Designing a minibinder against a bacterial glyoxalase

The target is a bacterial glyoxalase, with the sequence: MTKHFHHIGLPTDEPQSGETYVEETKVWVTRPENHPYRVEFLRFEADSPVTGPVRDLPHVAYRLEGIDIADALEGENVIIEPFAPMEGLLVAFFLKDEAVIEYMQFREGATEFRDLQD

The starting minibinder is: DEIIEEIKKMSKEELREFRKELLNLMMDNAQSSDYNYYFRLAREVLIQLGHPVIDPGMYNLFRESFFRAAEELQKEKEEEKKKNQ

Modelled complex:
């Protein structure tokens, strides 16, 4: 089983270059593959429906290889169960010692968000 | 639902394998009306496995509403494309 560092999610109040808006969660996000240190900035609007650790804390995300996300999450304190934010990607979040960890399962052949743009 | 009844009969190993299949269907159908159905089946499998379903309040509620809103937006975009053809 291999976990590959993918990005750090960093909540911010400051507008960032290259933001795109997710209307459903009222968040402005950047693409971490375009950042030299693989940072995903997340700027939540005041009335965003998202609350809790995923909004309030940084998170560290890992791309899974050679294991299904369901198996990788076995025994973890899952706070957001696997869901598909876009076609070809499953993500889930769990707490480990107050840290927010994200697992990402890309479809075969993809490792970045830009590989799923169609 | 006939599939729900089948889920209730599965062994733990069958449930784990079926959940993986459902997650793949969710991943491949993220912009499809079928996504909600696969998501609900995956939740039922998790319940049958005896895993605690964490109800973080706002997270679960917003994910359900968010998914429904995305589905309706997708339907509206498809209808607009047909009108503009």
């Amino acid at each position: 089983m291999t976990k590959h560092f993918h990005h750090i999610g960093l909540p911010t109040d400051e507008p960032q270059s290259g933001e795109t808006y997710v209307e459903e969660t009222k968040v402005w996000v950047t693409r971490p593959e375009n950042h030299p240190y693989r940072v995903e900035f997340l700027r939540f609007e005041a009335d965003s429906p998202v609350t809790g650790p995923v909004r309030d804390l940084p998170h560290v995300a890992y791309r899974l290889e050679g294991i299904d996300i369901a198996d990788a999450l076995e025994g973890e304190n899952v706070i957001i169960e696997p869901f598909a934010p876009m076609e070809g990607l499953l993500v889930a979040f769990f707490l480990k010692d107050e840290a927010v960890i994200e697992y990402m399962q890309f479809r075969e052949g993809a490792t970045e968000f830009r590989d799923l743009q169609d | 639902d006939e599939i729900i009844e089948e889920i209730k009969k599965m062994s733990k190993e069958e449930l784990r394998e079926f959940r993986k299949e459902l997650l793949n269907l969710m991943m491949d159908n993220a912009q499809s009306s079928d996504y909600n159905y696969y998501f609900r089946l995956a939740r039922e499998v998790l319940i049958q496995l005896g895993h605690p379903v964490i109800d973080p309040g706002m997270y679960n509620l917003f994910r359900e509403s968010f998914f429904r809103a995305a589905e309706e937006l997708q339907k509206e975009k498809e209808e607009e494309k047909k009108k503009n053809q």

All structures and binding outcomes here are computational estimates, and none has been measured.

The first trial mutates binder alanine 30 to leucine, in a loop, and tyrosine 59 to histidine, in helix 4. Predicted binding is essentially unchanged, so the starting design remains the reference against which trials are compared. Leucine keeps alanine's contacts with target Met86 and Glu87 and adds Ala84, while His59 finds target Phe83. However, the pose shifts and binder Met27 loses its backbone hydrogen bond to target Gly88, so gains and losses may cancel.

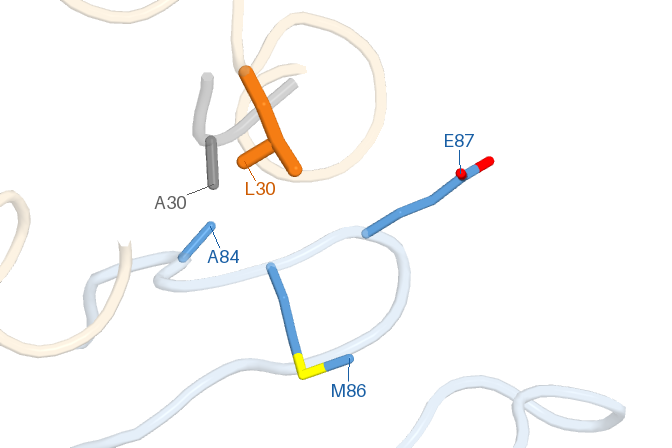
Alanine 30 to leucine beside target Ala84, Met86 and Glu87, with the old side chain gray, the new one orange and target residues blue. Dashes in these pictures mark polar contacts in a single prediction; the text counts only contacts that most of the models share.

The second trial changes glutamate 72 to lysine and glutamate 80 to lysine, both in helix 4. Predicted binding is stronger, and this becomes the reference. Neither glutamate had a steady contact; Lys72 now rests against target Thr20, while Lys80 stays free. In the shifted pose, binder Ile54 and Tyr59 meet target Ile80 and Phe83. Shedding negative charge may suit this acidic target.

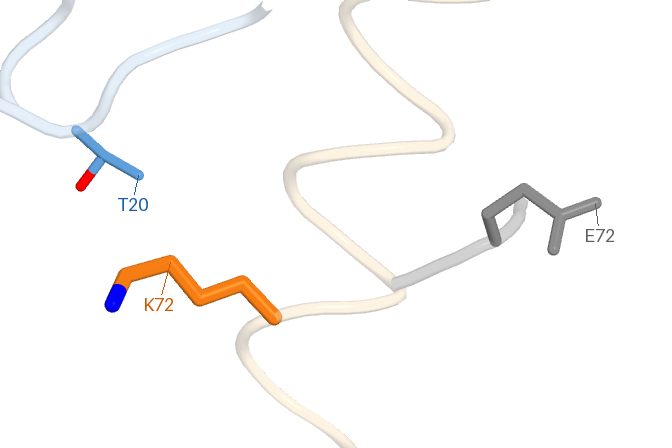
Glutamate 72 to lysine near target Thr20, with the old binder laid onto the new pose.

Next come aspartate 28 to glutamate, ending helix 2, and alanine 30 to histidine. Predicted binding is much weaker, and the pair is discarded. Asp28 formed a salt bridge with target Arg107, and Ala30 lay against target Ala84, Met86 and Glu87. Both replacements are larger and might crowd this edge, but the variant cannot be placed reliably, so that is conjecture.

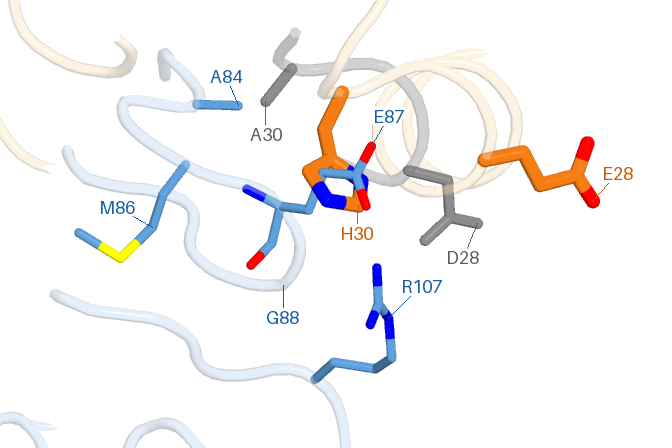
Aspartate 28 to glutamate and alanine 30 to histidine, overlaid on the earlier pose near target Glu87 and Arg107.

The fourth trial combines methionine 27 to phenylalanine, in helix 2, with phenylalanine 62 to alanine and arginine 68 to glutamate, in helix 4. It gives far weaker predicted binding and is dropped. Met27 nestled against target Gly88, Leu89, Leu90 and Arg107, Phe62 covered target Val50, Val54, Ile80 and Phe83, and Arg68 paired with target Glu24. Stiffening a flexible side chain, removing a hydrophobic ring or reversing a charge could each explain why no dependable pose emerges.

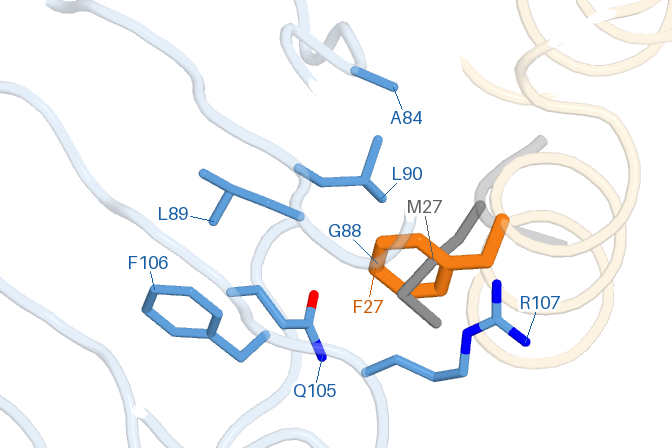
Methionine 27 to phenylalanine among target Gly88, Leu89, Leu90 and Arg107.

With aspartate 28 to histidine and, in helix 3, tyrosine 35 to isoleucine, predicted binding is much weaker, and the reference stands. Histidine lacks the negative charge that paired with target Arg107. Isoleucine cannot reproduce the hydrogen bond from Tyr35 to the backbone of target Ala84. The new pose is uncertain, and either loss could matter.

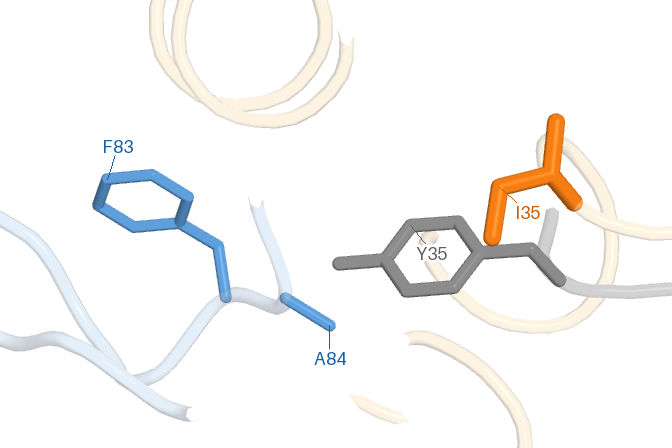
Tyrosine 35 to isoleucine, overlaid on the earlier pose beside target Phe83 and Ala84.

The sixth trial introduces leucine 23 to glutamate, in helix 2, aspartate 28 to tyrosine and tyrosine 59 to isoleucine. Predicted binding becomes far weaker, with no settled pose, and nothing is kept. Leu23 touched target Pro82 and Leu90, an unwelcoming place for a charge. Tyr59 ran along target Ile80 to Phe83 and hydrogen bonded to their backbone, which isoleucine's side chain cannot do. Position 28 again loses its charge.

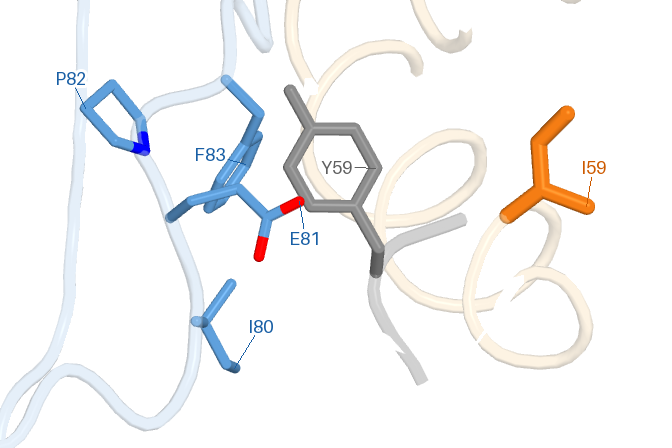
Tyrosine 59 to isoleucine, overlaid on the earlier pose along target Ile80 to Phe83.

In the loop before helix 4, the seventh trial mutates valine 53 to proline and isoleucine 54 to leucine. The result is much weaker predicted binding, so both are rejected. Val53 only grazed target Glu81, but Ile54 made a backbone hydrogen bond to it and leaned on target Ile80. Proline may distort this pairing, or leucine may fit less well; the pose is too uncertain to say.

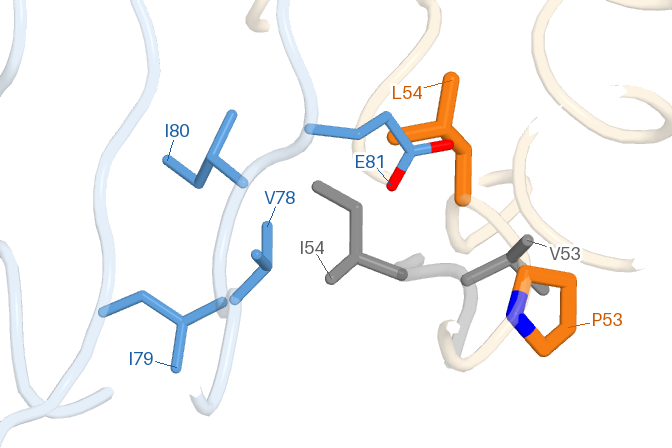
Valine 53 to proline and isoleucine 54 to leucine, overlaid on the earlier pose along target Val78 to Glu81.

The eighth trial changes histidine 51 to arginine, in the same loop, and glutamine 74 to aspartate, in helix 4. Predicted binding is stronger, giving a new reference. Neither original residue held the target, and Asp74 does not either. Arg51, long and positive, forms a salt bridge with target Glu81, as binder Arg19 now does too. The bridge from binder Asp28 to target Arg107 disappears, suggesting that it is dispensable.

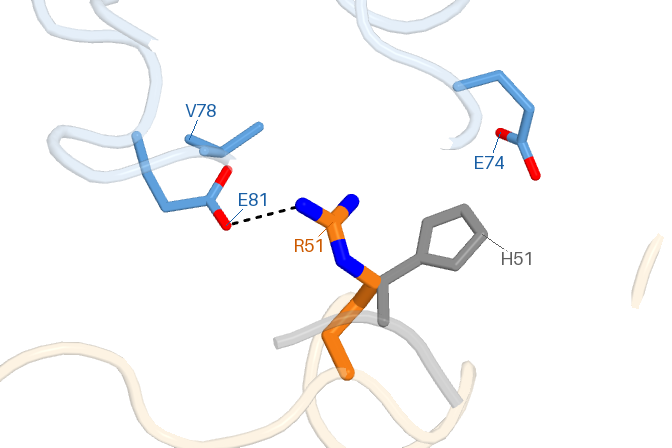
Histidine 51 to arginine near target Glu74, Val78 and Glu81.

Phenylalanine 66 to serine and arginine 68 to lysine, both in helix 4, leave predicted binding about level and are not adopted. Phe66 only brushed target Ala84, whereas serine touches target Pro85. Lys68 pairs with target Glu24, which Arg68 no longer held steadily. These exchanges bring no evident net benefit.

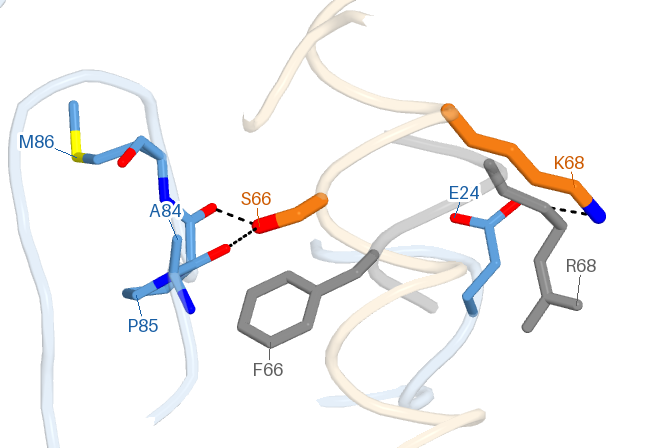
Phenylalanine 66 to serine and arginine 68 to lysine near target Glu24 and Pro85, with the old binder laid onto the new pose.

The tenth trial tests methionine 27 to asparagine with phenylalanine 62 to tyrosine. Predicted binding is far weaker, and the reference is retained. Asparagine adds hydrogen bonds to the backbone of target Gly88 and Leu89 but gives up methionine's packing against target Leu89 and Arg107. Tyr62 keeps the contact with target Phe83 and adds Ile80. Polar bonds may be poor compensation for lost hydrophobic surface.

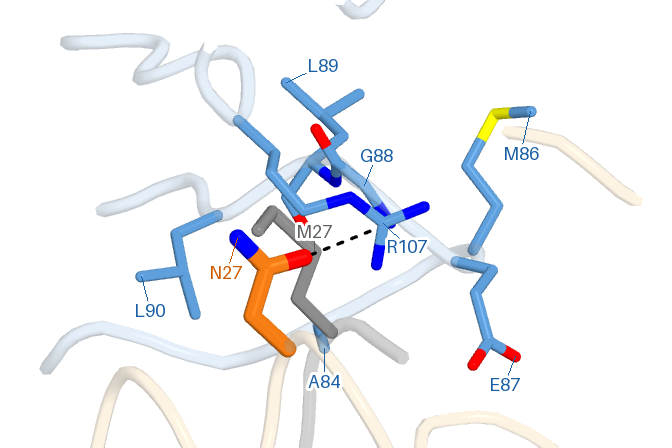
Methionine 27 to asparagine beside target Gly88, Leu89, Leu90 and Arg107.

The next trial pairs asparagine 24 to methionine, in helix 2, with methionine 27 to asparagine. Again predicted binding is much weaker, and neither is kept. Asn24 just reached target Gln105, Met24 finds no lasting partner, and Asn27 behaves as before. The shared mutation is the likely culprit, although it is not tested alone.

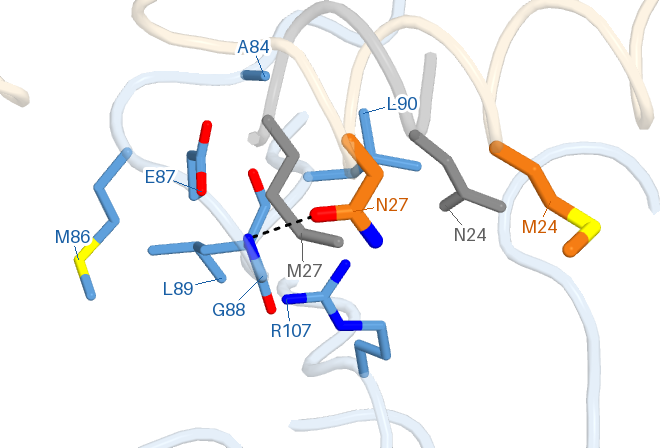
Asparagine 24 to methionine and methionine 27 to asparagine near target Gly88, Leu89 and Leu90.

Leucine 23 to threonine together with leucine 61 to phenylalanine, in helix 4, makes predicted binding far weaker and is set aside. The leucines rested on target Pro82 and Pro49, respectively. Threonine is shorter and more polar, and phenylalanine bulkier, so either might spoil the fit, though no reliable pose shows how.

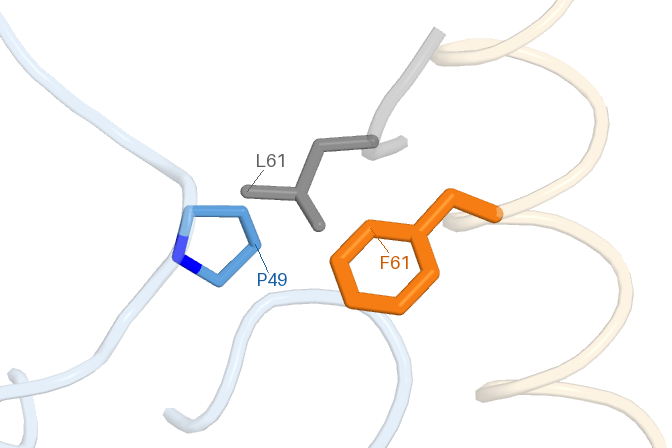
Leucine 61 to phenylalanine, overlaid on the earlier pose beside target Pro49.

The thirteenth trial makes methionine 27 to tyrosine and phenylalanine 66 to valine. Much weaker predicted binding follows, and the reference holds. Tyr27 keeps all of methionine's partners, and Val66 trades a glancing contact with target Ala84 for one with Phe83. The contacts do not explain the drop, but methionine's slender, flexible shape may matter.

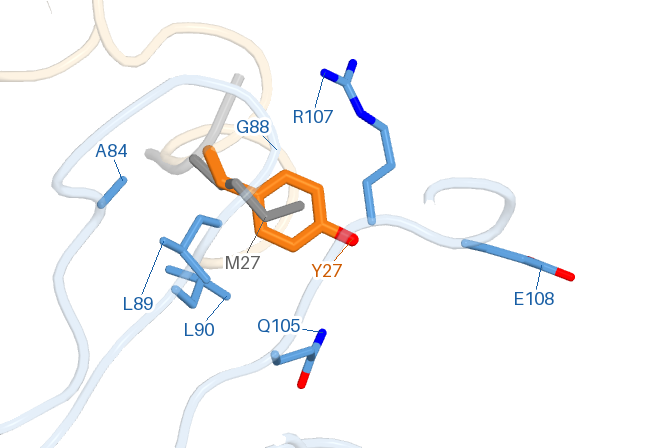
Methionine 27 to tyrosine among target Gly88, Leu89, Leu90 and Arg107.

Arginine 19 to histidine, in helix 2, and glutamate 64 to aspartate, in helix 4, come next. Predicted binding is stronger, and both enter the reference. His19 still touches target Ala70, and position 64 stays out of contact. The salt bridges from positions 19 and 51 to target Glu81 vanish, while binder Leu23, Met26 and Phe39 gain contacts with target Leu90, Phe83 and Glu81, respectively. Better packing may outweigh the lost charge pairs.

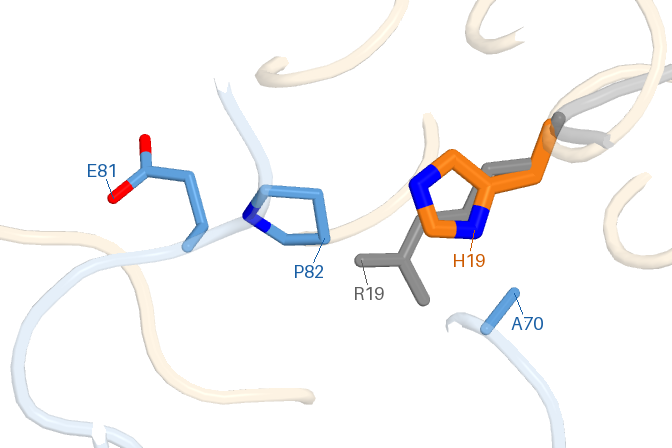
Arginine 19 to histidine near target Ala70, Glu81 and Pro82.

The fifteenth trial combines alanine 30 to histidine with alanine 69 to tyrosine, in helix 4. Predicted binding holds steady, and the reference stays. His30 keeps alanine's contacts and adds a hydrogen bond to the backbone of target Glu87. Where Ala69 skimmed target Glu24, tyrosine reaches Thr20, Val22 and Val29. Histidine is tolerated at position 30 here, casting suspicion on binder Glu28 in the third trial, though the background differs.

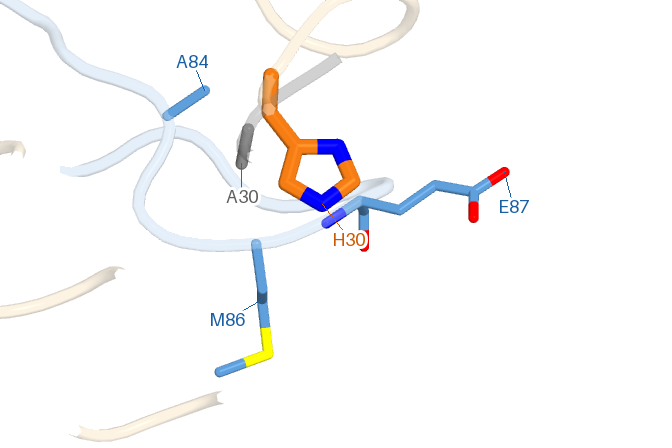
Alanine 30 to histidine beside target Ala84, Met86 and Glu87.

With phenylalanine 67 to methionine and lysine 77 to tyrosine, both in helix 4, predicted binding is stronger, and the variant becomes the reference. Neither old residue had a steady partner. Met67 now meets target Pro85, and Tyr77 lies against target Arg114, where a ring plausibly suits better than another positive charge.

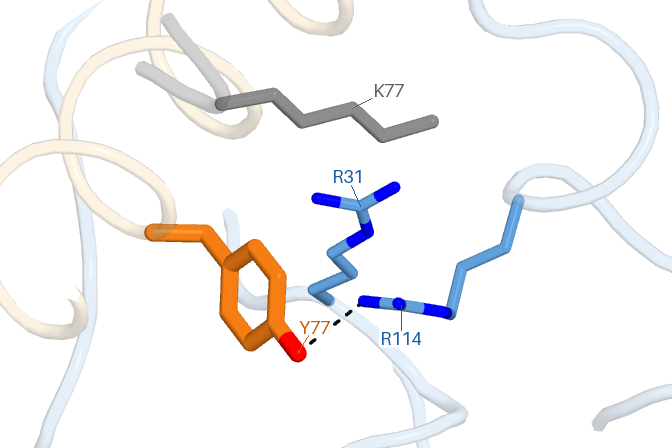
Lysine 77 to tyrosine near target Arg31 and Arg114, with the old binder laid onto the new pose.

The seventeenth trial mutates alanine 30 to valine, aspartate 74 to glutamine and lysine 80 to glutamate, the latter two restoring starting residues. Stronger predicted binding results, and all are kept. Val30 adds contact with target Ala84 and a backbone hydrogen bond to target Glu87. Gln74 gives up aspartate's salt bridge with target Arg31 and hydrogen bond to Gln117, but touches both Met86 and Gln117. Unlike the unengaged lysine, Glu80 pairs with target Arg31 and Arg114, suggesting that local charge matters more than the target's overall acidity.

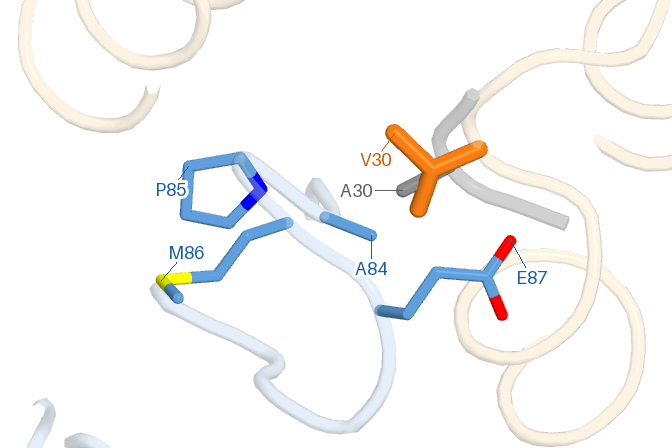
Alanine 30 to valine beside target Ala84 to Glu87.

This design is the best overall, with a confidently modelled interface and far stronger predicted binding than the start: DEIIEEIKKMSKEELREFHKELLNLMMDNVQSSDYNYYFRLAREVLIQLGRPVIDPGMYNLFRDSFMRAAEKLQKEYEEEKKKNQ

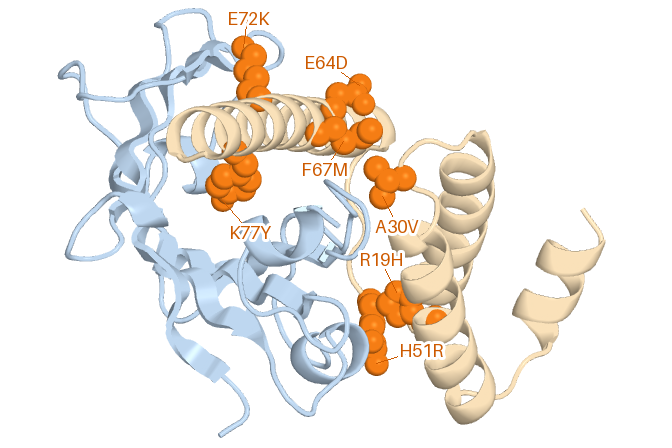
The final complex, with the target pale blue, the binder pale orange and side chains that differ from the start as orange spheres.

The predictions favor hydrophobic coverage of the target stretch from Ile80 to Leu90, by binder Leu23, Met27, Ile54 and Phe62, with binder Tyr35 and Tyr59 also hydrogen bonding to its backbone. Binder position 30 accepts several side chains, with valine in the best design. Helix 4 extends the interface through Leu61, Met67, Lys72 and Tyr77. Charges are best matched locally: positive at binder positions 16, 20 and 51, facing target Asp68, Asp71 and Glu74, and negative at 76 and 80, facing target Arg31 and Arg114.

The predictions argue against polar or aromatic replacements for binder Met27, polar residues at 23 and changes to the loop at 53 and 54. Replacing binder Asp28 also warrants caution, although its salt bridge appears dispensable. Because every trial combines mutations, these preferences remain inferences, and an added contact alone does not ensure stronger predicted binding.